Editing a minibinder against a cyanobacterial peptidase S1

The starting design was a helical, 94-residue minibinder that laid three helices and a loop against the strands and loops of a peptidase S1 from Cyanobacteriota. All structures and outcomes here were computed, by predicting each complex and assessing its interface, rather than measured.

Target, possibly one domain of the protein: MAAYFPAHAQTPSPSPSPSSSSSPNASPSASPLTIFENVTLDPGFTPDPTTVRGISGGSLTAGDIAGRAETATGPCNGFVDEQPDHTIVLNEFFNYLSLQVQSPEDTTLVIRGPGGTWCNDDYADQNPGIAGQWLSGTYQIWIGSYEPETYHPYVIRISETR

Starting binder: GEAEKEFEEMVKKMSPIHRKMALKLRDFLKEKKRNSNLSEGQLMREGKNFMKNYVQENPEAGRGLSEDEAYALYFALFDDDDDEYVKFFFRPAQ

In silico complex, binder last:
Amino acid sequence: MAAYFPAHAQTPSPSPSPSSSSSPNASPSASPLTIFENVTLDPGFTPDPTTVRGISGGSLTAGDIAGRAETATGPCNGFVDEQPDHTIVLNEFFNYLSLQVQSPEDTTLVIRGPGGTWCNDDYADQNPGIAGQWLSGTYQIWIGSYEPETYHPYVIRISETR
Amino acid sequence: GEAEKEFEEMVKKMSPIHRKMALKLRDFLKEKKRNSNLSEGQLMREGKNFMKNYVQENPEAGRGLSEDEAYALYFALFDDDDDEYVKFFFRPAQ
């Protein structure tokens, strides 16, 4: 069995996180969460993984949003909203970045950005995801459900760690 | 009912920014239920779109959430029948 499931997605590069001017005496607390938030990432971002949350689904087919039925990273299955669920800005090239979606239900993934469109619905043990090298730029992310107008919560985990 | 009382207790503990969003979402969904014959899926779509639009117009509302605050927003969107989703993704580990 293959030990590695690379996405063939062209990898993006990150943006710098806004510098925290925080002093070393900042104490840890419960990590703040996001919903439908956009993120900007640089190599070495913290926390790793960075997570964002949303709700999958919509009334449009993923194929219509992607403009095609499949990509090098997988088929464009499922149903999404017209507007992306997240925008991710990478200010620099990432030699490795993984983006994985976790949900109590099966979900699907469409990404549009520098170098094209990438779809996936079964990356690692049935969570959709795309991993590999990422060019710098702006990526739009849609998380789909397999049935129209069916909605599931999800967490996207974005990591530089293999 | 019991769900509404539970939601009201959650909202009391939220920051003002997140409380405002949660209350507006709840009111929006109640109005949609009363004023239309939307299916459950269509109502969920309206709620999702409301939240995405609200966060687009008020970006601070979509960040800085505690796990309890994220749970309250999810609770407003989903029926109590989906409690396993809520427990799994938005509540602190026990």

Binder Lys48, in helix 3, lay against target Phe36, Ile55 and Tyr151 and formed salt bridges with target Asp81 and Asp85. The binder loop from Gly62 to Leu65 paired backbone to backbone with target Leu33 and Ile35, while helices 4 and 5 covered target Ile55, Pro104 and Pro153. Every edit below was to the binder, and each step began from the best design so far.

Step 1 changed glycine 62 to methionine, leucine 65 to isoleucine, tyrosine 85 to isoleucine and phenylalanine 89 to leucine. The first two had supplied loop pairing. In helix 5, Tyr85 had touched target Pro104, Glu105 and Pro153, while Phe89 only grazed the surface. The variant underperformed in silico. Two backbone hydrogen bonds vanished and Ile85 kept only target Pro153, losses that probably outweighed Leu89's new backbone bond to target Arg53.

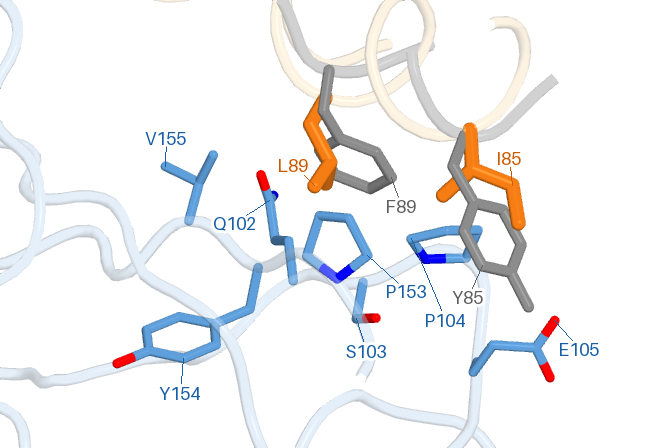
Phenylalanine 89 to leucine and tyrosine 85 to isoleucine near target Pro104, Glu105 and Pro153, with old side chains gray, new ones orange and target residues blue. Each close-up shows one of several predicted models, with close polar atoms joined by dashes; the discussion ignores those that don't recur across predictions.

Step 2 took glycine 64 to alanine and leucine 65 to alanine. Both had bonded to the backbone of target Leu33, and Leu65 had also nestled against target residues 33 to 35. In silico, the pair underperformed badly. Ala64 kept its bond, but Ala65 lost nearly all contact, suggesting that a methyl group was too small to hold the loop there.

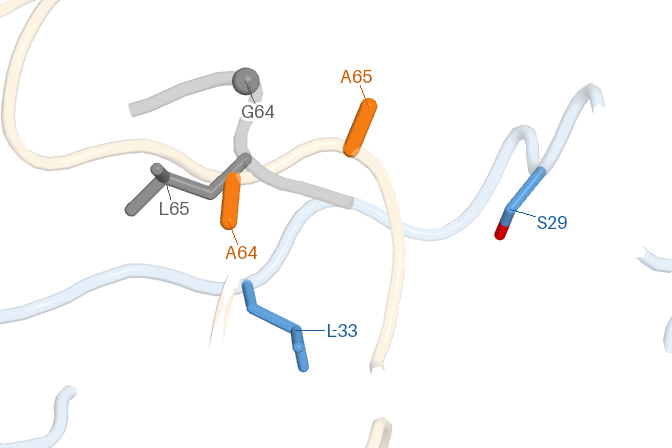
Leucine 65 to alanine and glycine 64 to alanine, with target Ser29 and Leu33.

Step 3 combined glycine 64 to alanine with leucine 65 to serine, at the same contact with target Leu33. This underperformed the starting design too. Ala64 again stayed bonded, while small, polar Ser65 found no lasting partner. The contacts did not explain why serine cost less than alanine.

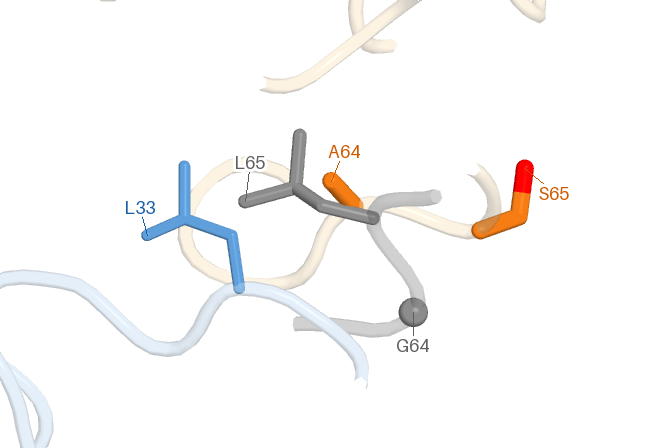
Leucine 65 to serine and glycine 64 to alanine, with target Leu33.

Step 4 changed glycine 41 to valine, lysine 48 to isoleucine, valine 55 to isoleucine and glutamate 67 to valine. Gly41 and Val55 had been marginal, Glu67 had touched target Leu33, and Lys48 had bonded to the backbone of target Ile55 and Gly57 besides making its salt bridges. The design underperformed by a wide margin. Ile48 retained the hydrophobic contacts but none of the polar ones. Leaving two target aspartates without that positive charge was the likeliest cause, though the edit was not tested alone.

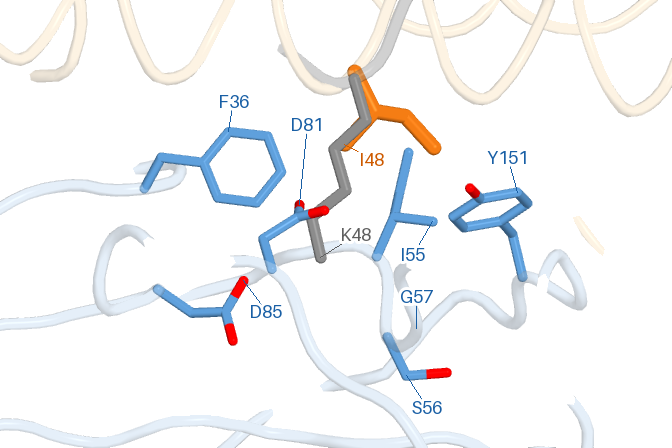
Lysine 48 to isoleucine among target Phe36, Ile55, Asp81, Asp85 and Tyr151.

Step 5 brought methionine 44 to tryptophan, glycine 62 to isoleucine, alanine 70 to leucine and tyrosine 74 to valine. The old residues had met target Tyr151, Ile35, Leu33 (faintly) and Pro153, respectively. The combination underperformed in silico. Trp44 and Leu70 gained packing, but Val74 fell out of reach and the backbone bonds from binder positions 62 and 64 disappeared. The added bulk apparently could not compensate.

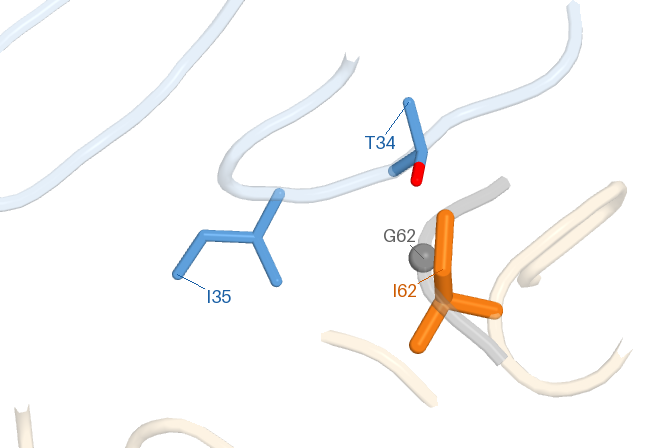
Glycine 62 to isoleucine beside target Thr34 and Ile35.

Step 6 changed phenylalanine 78 to tyrosine in helix 4 and phenylalanine 88 to tyrosine in helix 5. Phe78 had rested on target Ile55 and Tyr151, whereas Phe88 had no regular partner. This version outperformed the start in silico, and both edits were carried forward. Tyr78 hydrogen-bonded to the backbone of target Tyr151, and Tyr88 met target Pro104. Tyrosine adds a hydroxyl without sacrificing the ring, and either site could have supplied the gain.

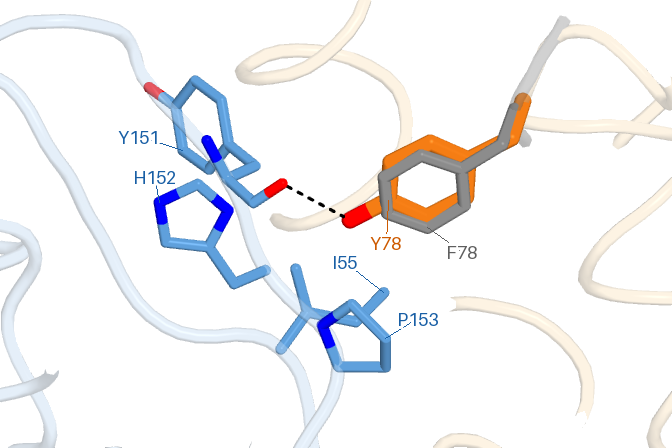
Phenylalanine 78 to tyrosine, with target Ile55, Tyr151, His152 and Pro153.

Step 7 paired histidine 18 to glutamine, away from the interface in helix 2, with tyrosine 88 to phenylalanine, at the contact with target Pro104. It greatly underperformed the best design so far. Phe88 lost that contact, and binder Tyr78 lost its hydrogen bond. This hinted that Tyr88 helped seat the region, although an indirect effect of Gln18 remained possible.

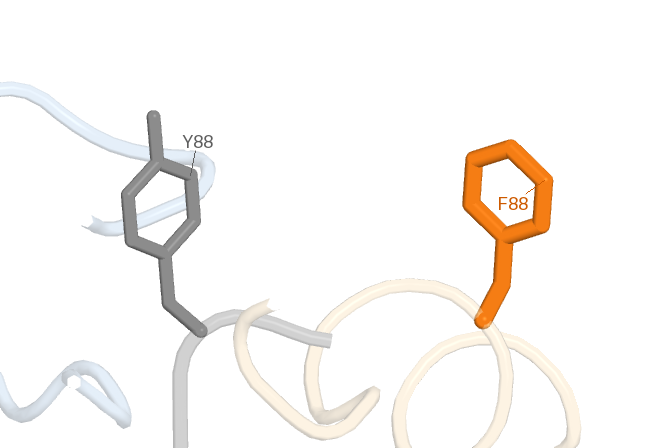
Tyrosine 88 to phenylalanine, with no target residue near enough to draw.

Step 8 changed alanine 70 to methionine and arginine 91 to phenylalanine. Ala70, in helix 4, had just brushed target Leu33, and Arg91 in the tail had no stable contact. The result outperformed in silico and became the best design so far. Met70 reached target Leu33, Ile35 and Arg53, though binder Leu65 and Tyr85 each shed some packing. Since Phe91 stayed unengaged, the long methionine filling a hydrophobic gap was the more plausible contributor.

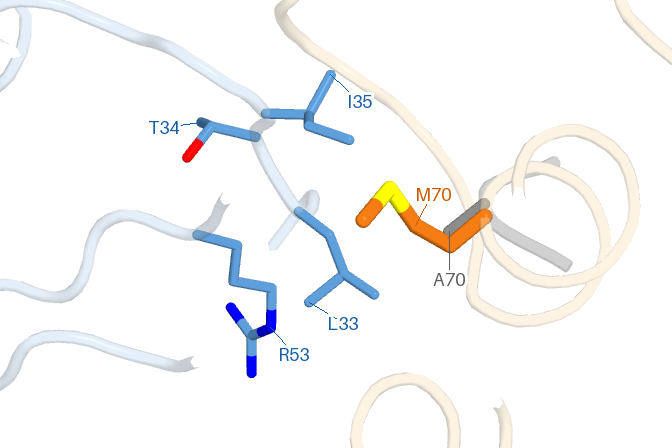
Alanine 70 to methionine near target Leu33, Ile35 and Arg53.

Step 9 tried glycine 41 to proline and alanine 93 to glutamate. Gly41 had skimmed target Glu149 and Tyr151, and Ala93 target Val155 and Arg157. Predicted performance was about level, so neither was kept. Pro41 leaned on target Glu149 and Glu93 made no lasting contact, consistent with both being peripheral.

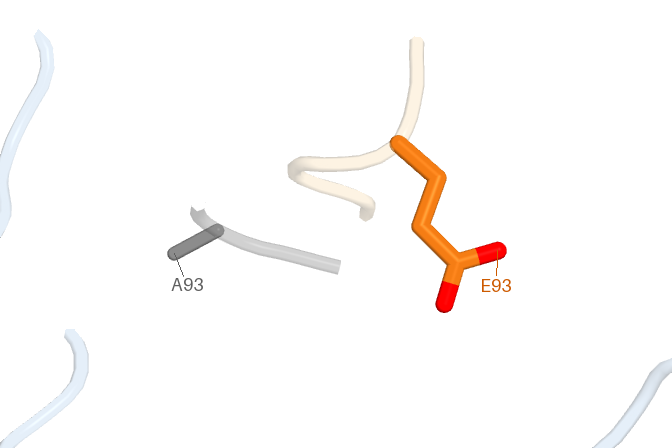
Alanine 93 to glutamate, with no target residue in drawing range.

Step 10 changed leucine 77 to tyrosine and tyrosine 88 to glutamate, residues that had sat against target Ile55 and Pro104, respectively. The variant underperformed heavily in silico. Tyr77 still reached target Ile55, but Glu88 disengaged and the binder shifted. Crowding at position 77, loss of the ring at 88, or both could have been responsible.

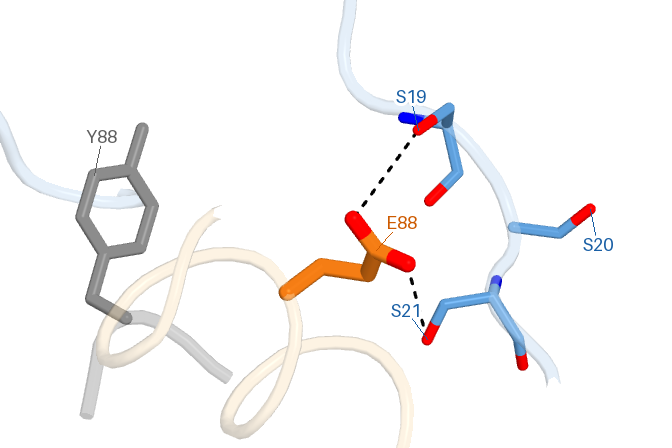
Tyrosine 88 to glutamate, with target Ser19, Ser20 and Ser21.

Step 11 took glycine 62 to tyrosine and arginine 63 to leucine, where the loop had bonded to target Ile35 and touched target Glu37. This also underperformed severely. Tyr62 found target Thr34, Glu37 and Asn38, but Leu63 lost contact and the original backbone pairing at binder positions 62 and 64 broke. Every Gly62 replacement had lost the bond to target Ile35, suggesting that it depended on glycine's small size or flexibility.

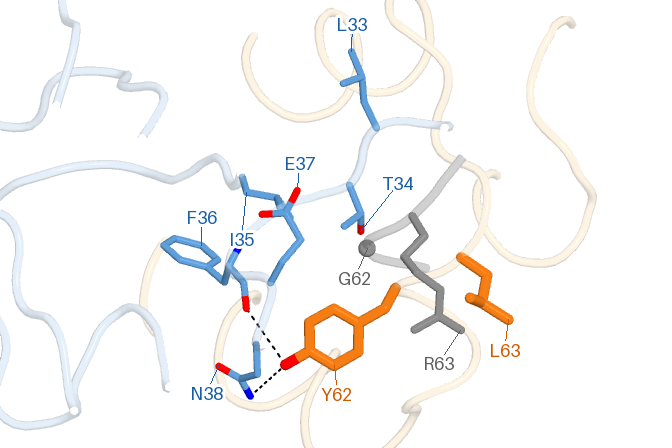
Glycine 62 to tyrosine and arginine 63 to leucine along target Leu33 through Asn38.

Step 12 changed arginine 45 to asparagine, lysine 48 to arginine, asparagine 53 to glycine and glutamine 94 to lysine. Arg45 had engaged target Ser59, Glu149 and Tyr151, Lys48 had bridged the target aspartates, and the others had touched little or nothing. In silico, the set underperformed. Arg48 preserved both salt bridges but left target Phe36, while Asn45 kept only target Tyr151. Those losses may have mattered, as may a glycine loosening helix 3.

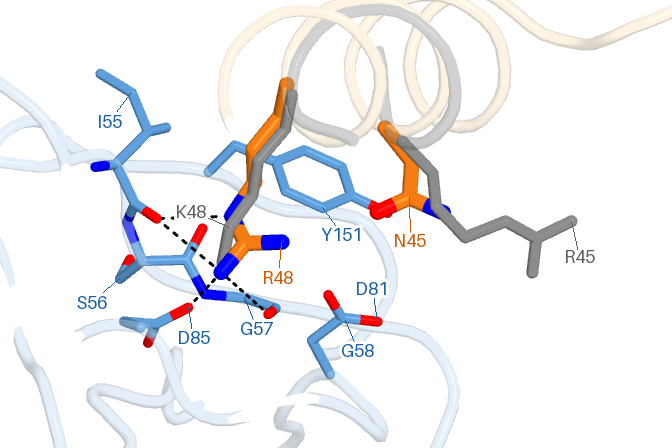
Lysine 48 to arginine and arginine 45 to asparagine, with target Ile55, Asp81, Asp85 and Tyr151.

Step 13 changed glutamine 42 to glutamate, methionine 44 to leucine, lysine 52 to tryptophan and phenylalanine 89 to asparagine. Gln42 had grazed target Glu149, Met44 had touched target Tyr151, and Phe89 target Pro153. Lys52 had contacted target Phe36 and Gln83 and bridged both aspartates. The variant outperformed the best design so far, and all four edits stayed. Trp52 lay against target Phe36 and Gln83 and bonded to the backbone of target Pro84. Leu44 kept the old contact, and Asn89 met target Pro104. With binder Lys48 still serving the aspartates, a broad ring may have been worth more than a second charge.

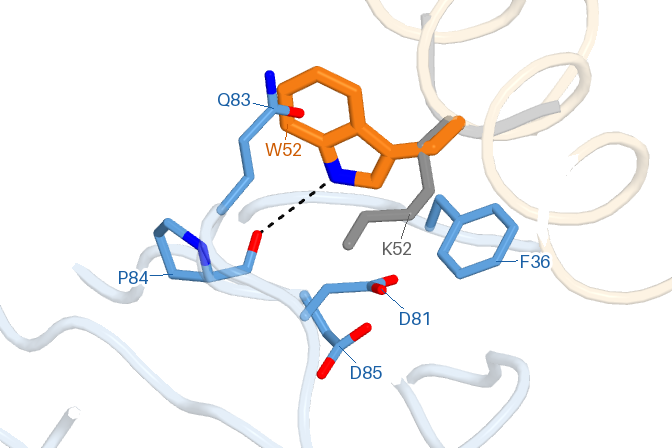
Lysine 52 to tryptophan among target Phe36, Asp81, Gln83, Pro84 and Asp85.

Step 14 tried alanine 72 to valine in helix 4 and aspartate 80 to glutamine in a loop, neither previously engaging the target. The outcome was essentially a tie, and the edits were dropped. Both new residues remained off the interface, which probably explained it.

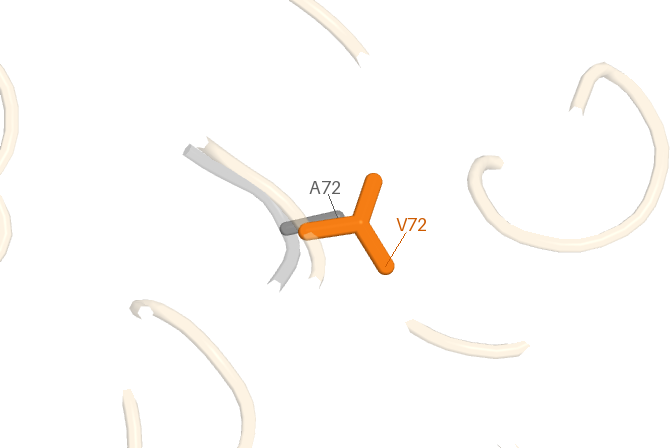
Alanine 72 to valine, with no target residue close enough to show.

Step 15 changed glutamate 8 to lysine, off the interface in helix 1, and proline 92 to leucine, where the tail had grazed target Arg53. Little changed in silico, and neither was retained. Neither new side chain held on to the target, so both sites seemed tolerant.

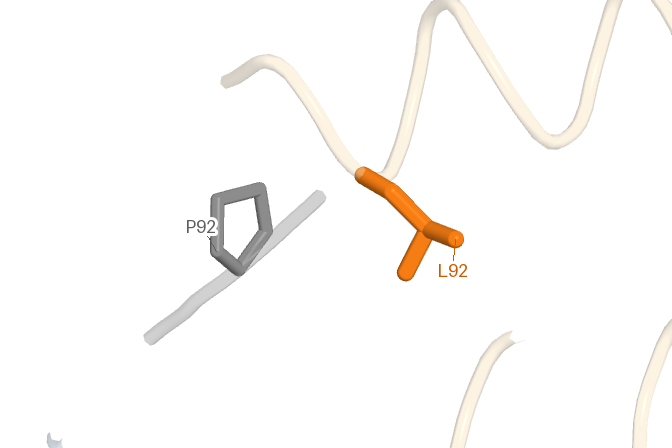
Proline 92 to leucine, without any target residue near enough to appear.

Step 16 combined phenylalanine 91 to leucine with proline 92 to leucine, both then in faint contact with target Arg53. It roughly matched the best design so far without replacing it. Leu91 reached target Pro104 and Val155 while binder Asn89 lost that same proline, perhaps an even trade.

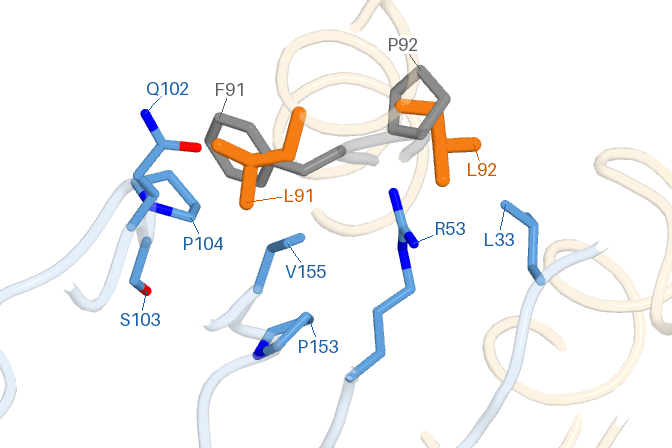
Phenylalanine 91 to leucine and proline 92 to leucine, with target Leu33, Arg53, Pro104 and Val155.

Step 17 changed phenylalanine 91 to arginine and alanine 93 to proline, which had each only skimmed target Arg53. The design came out about even and was not adopted. Neither new residue made a persistent contact, and the neutral return of Arg91 supported Met70 as the useful edit in step 8.

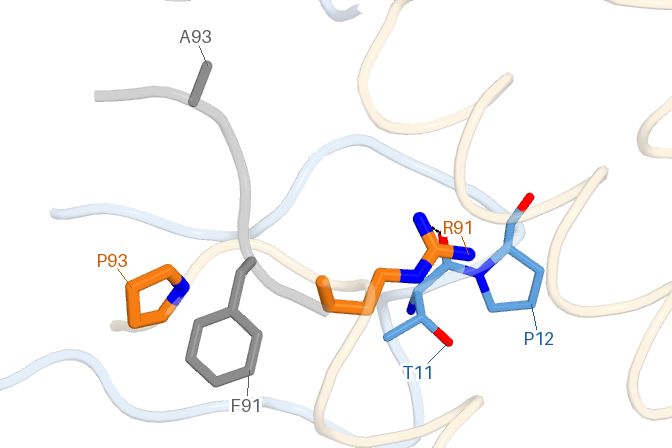
Alanine 93 to proline and phenylalanine 91 to arginine, with target Thr11 and Pro12.

The best design overall came from step 13: GEAEKEFEEMVKKMSPIHRKMALKLRDFLKEKKRNSNLSEGELLREGKNFMWNYVQENPEAGRGLSEDEMYALYFALYDDDDDEYVKYNFFPAQ

It carried Glu42, Leu44, Trp52, Met70, Tyr78, Tyr88, Asn89 and Phe91. It far outperformed the starting design in silico, with a confidently predicted interface.

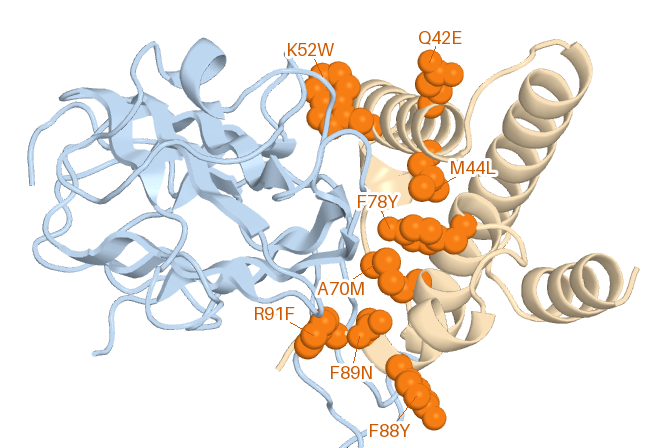
The final complex, with the target pale blue, the binder pale orange and side chains that differ from the start as orange spheres.

Overall, the predictions favored lysine at binder position 48, pairing with target Asp81 and Asp85, flanked by Arg45 at target Ser59 and Tyr151 and by Trp52 over target Phe36. Along target Leu33 to Ile35, they favored a backbone-paired loop containing Gly62, Gly64 and Leu65, backed by a long hydrophobic residue such as Met70. Around target Ile55, Pro104, Tyr151 and Pro153, they preferred binder Leu77 and tyrosines at 74, 78, 85 and 88, although Tyr88's contact came and went. These preferences were inferred from grouped edits. The predictions disfavored designs that removed the charge at 48, added bulk at 62, shortened or reshaped Leu65, or replaced those tyrosines, and they were largely indifferent to the binder's tail.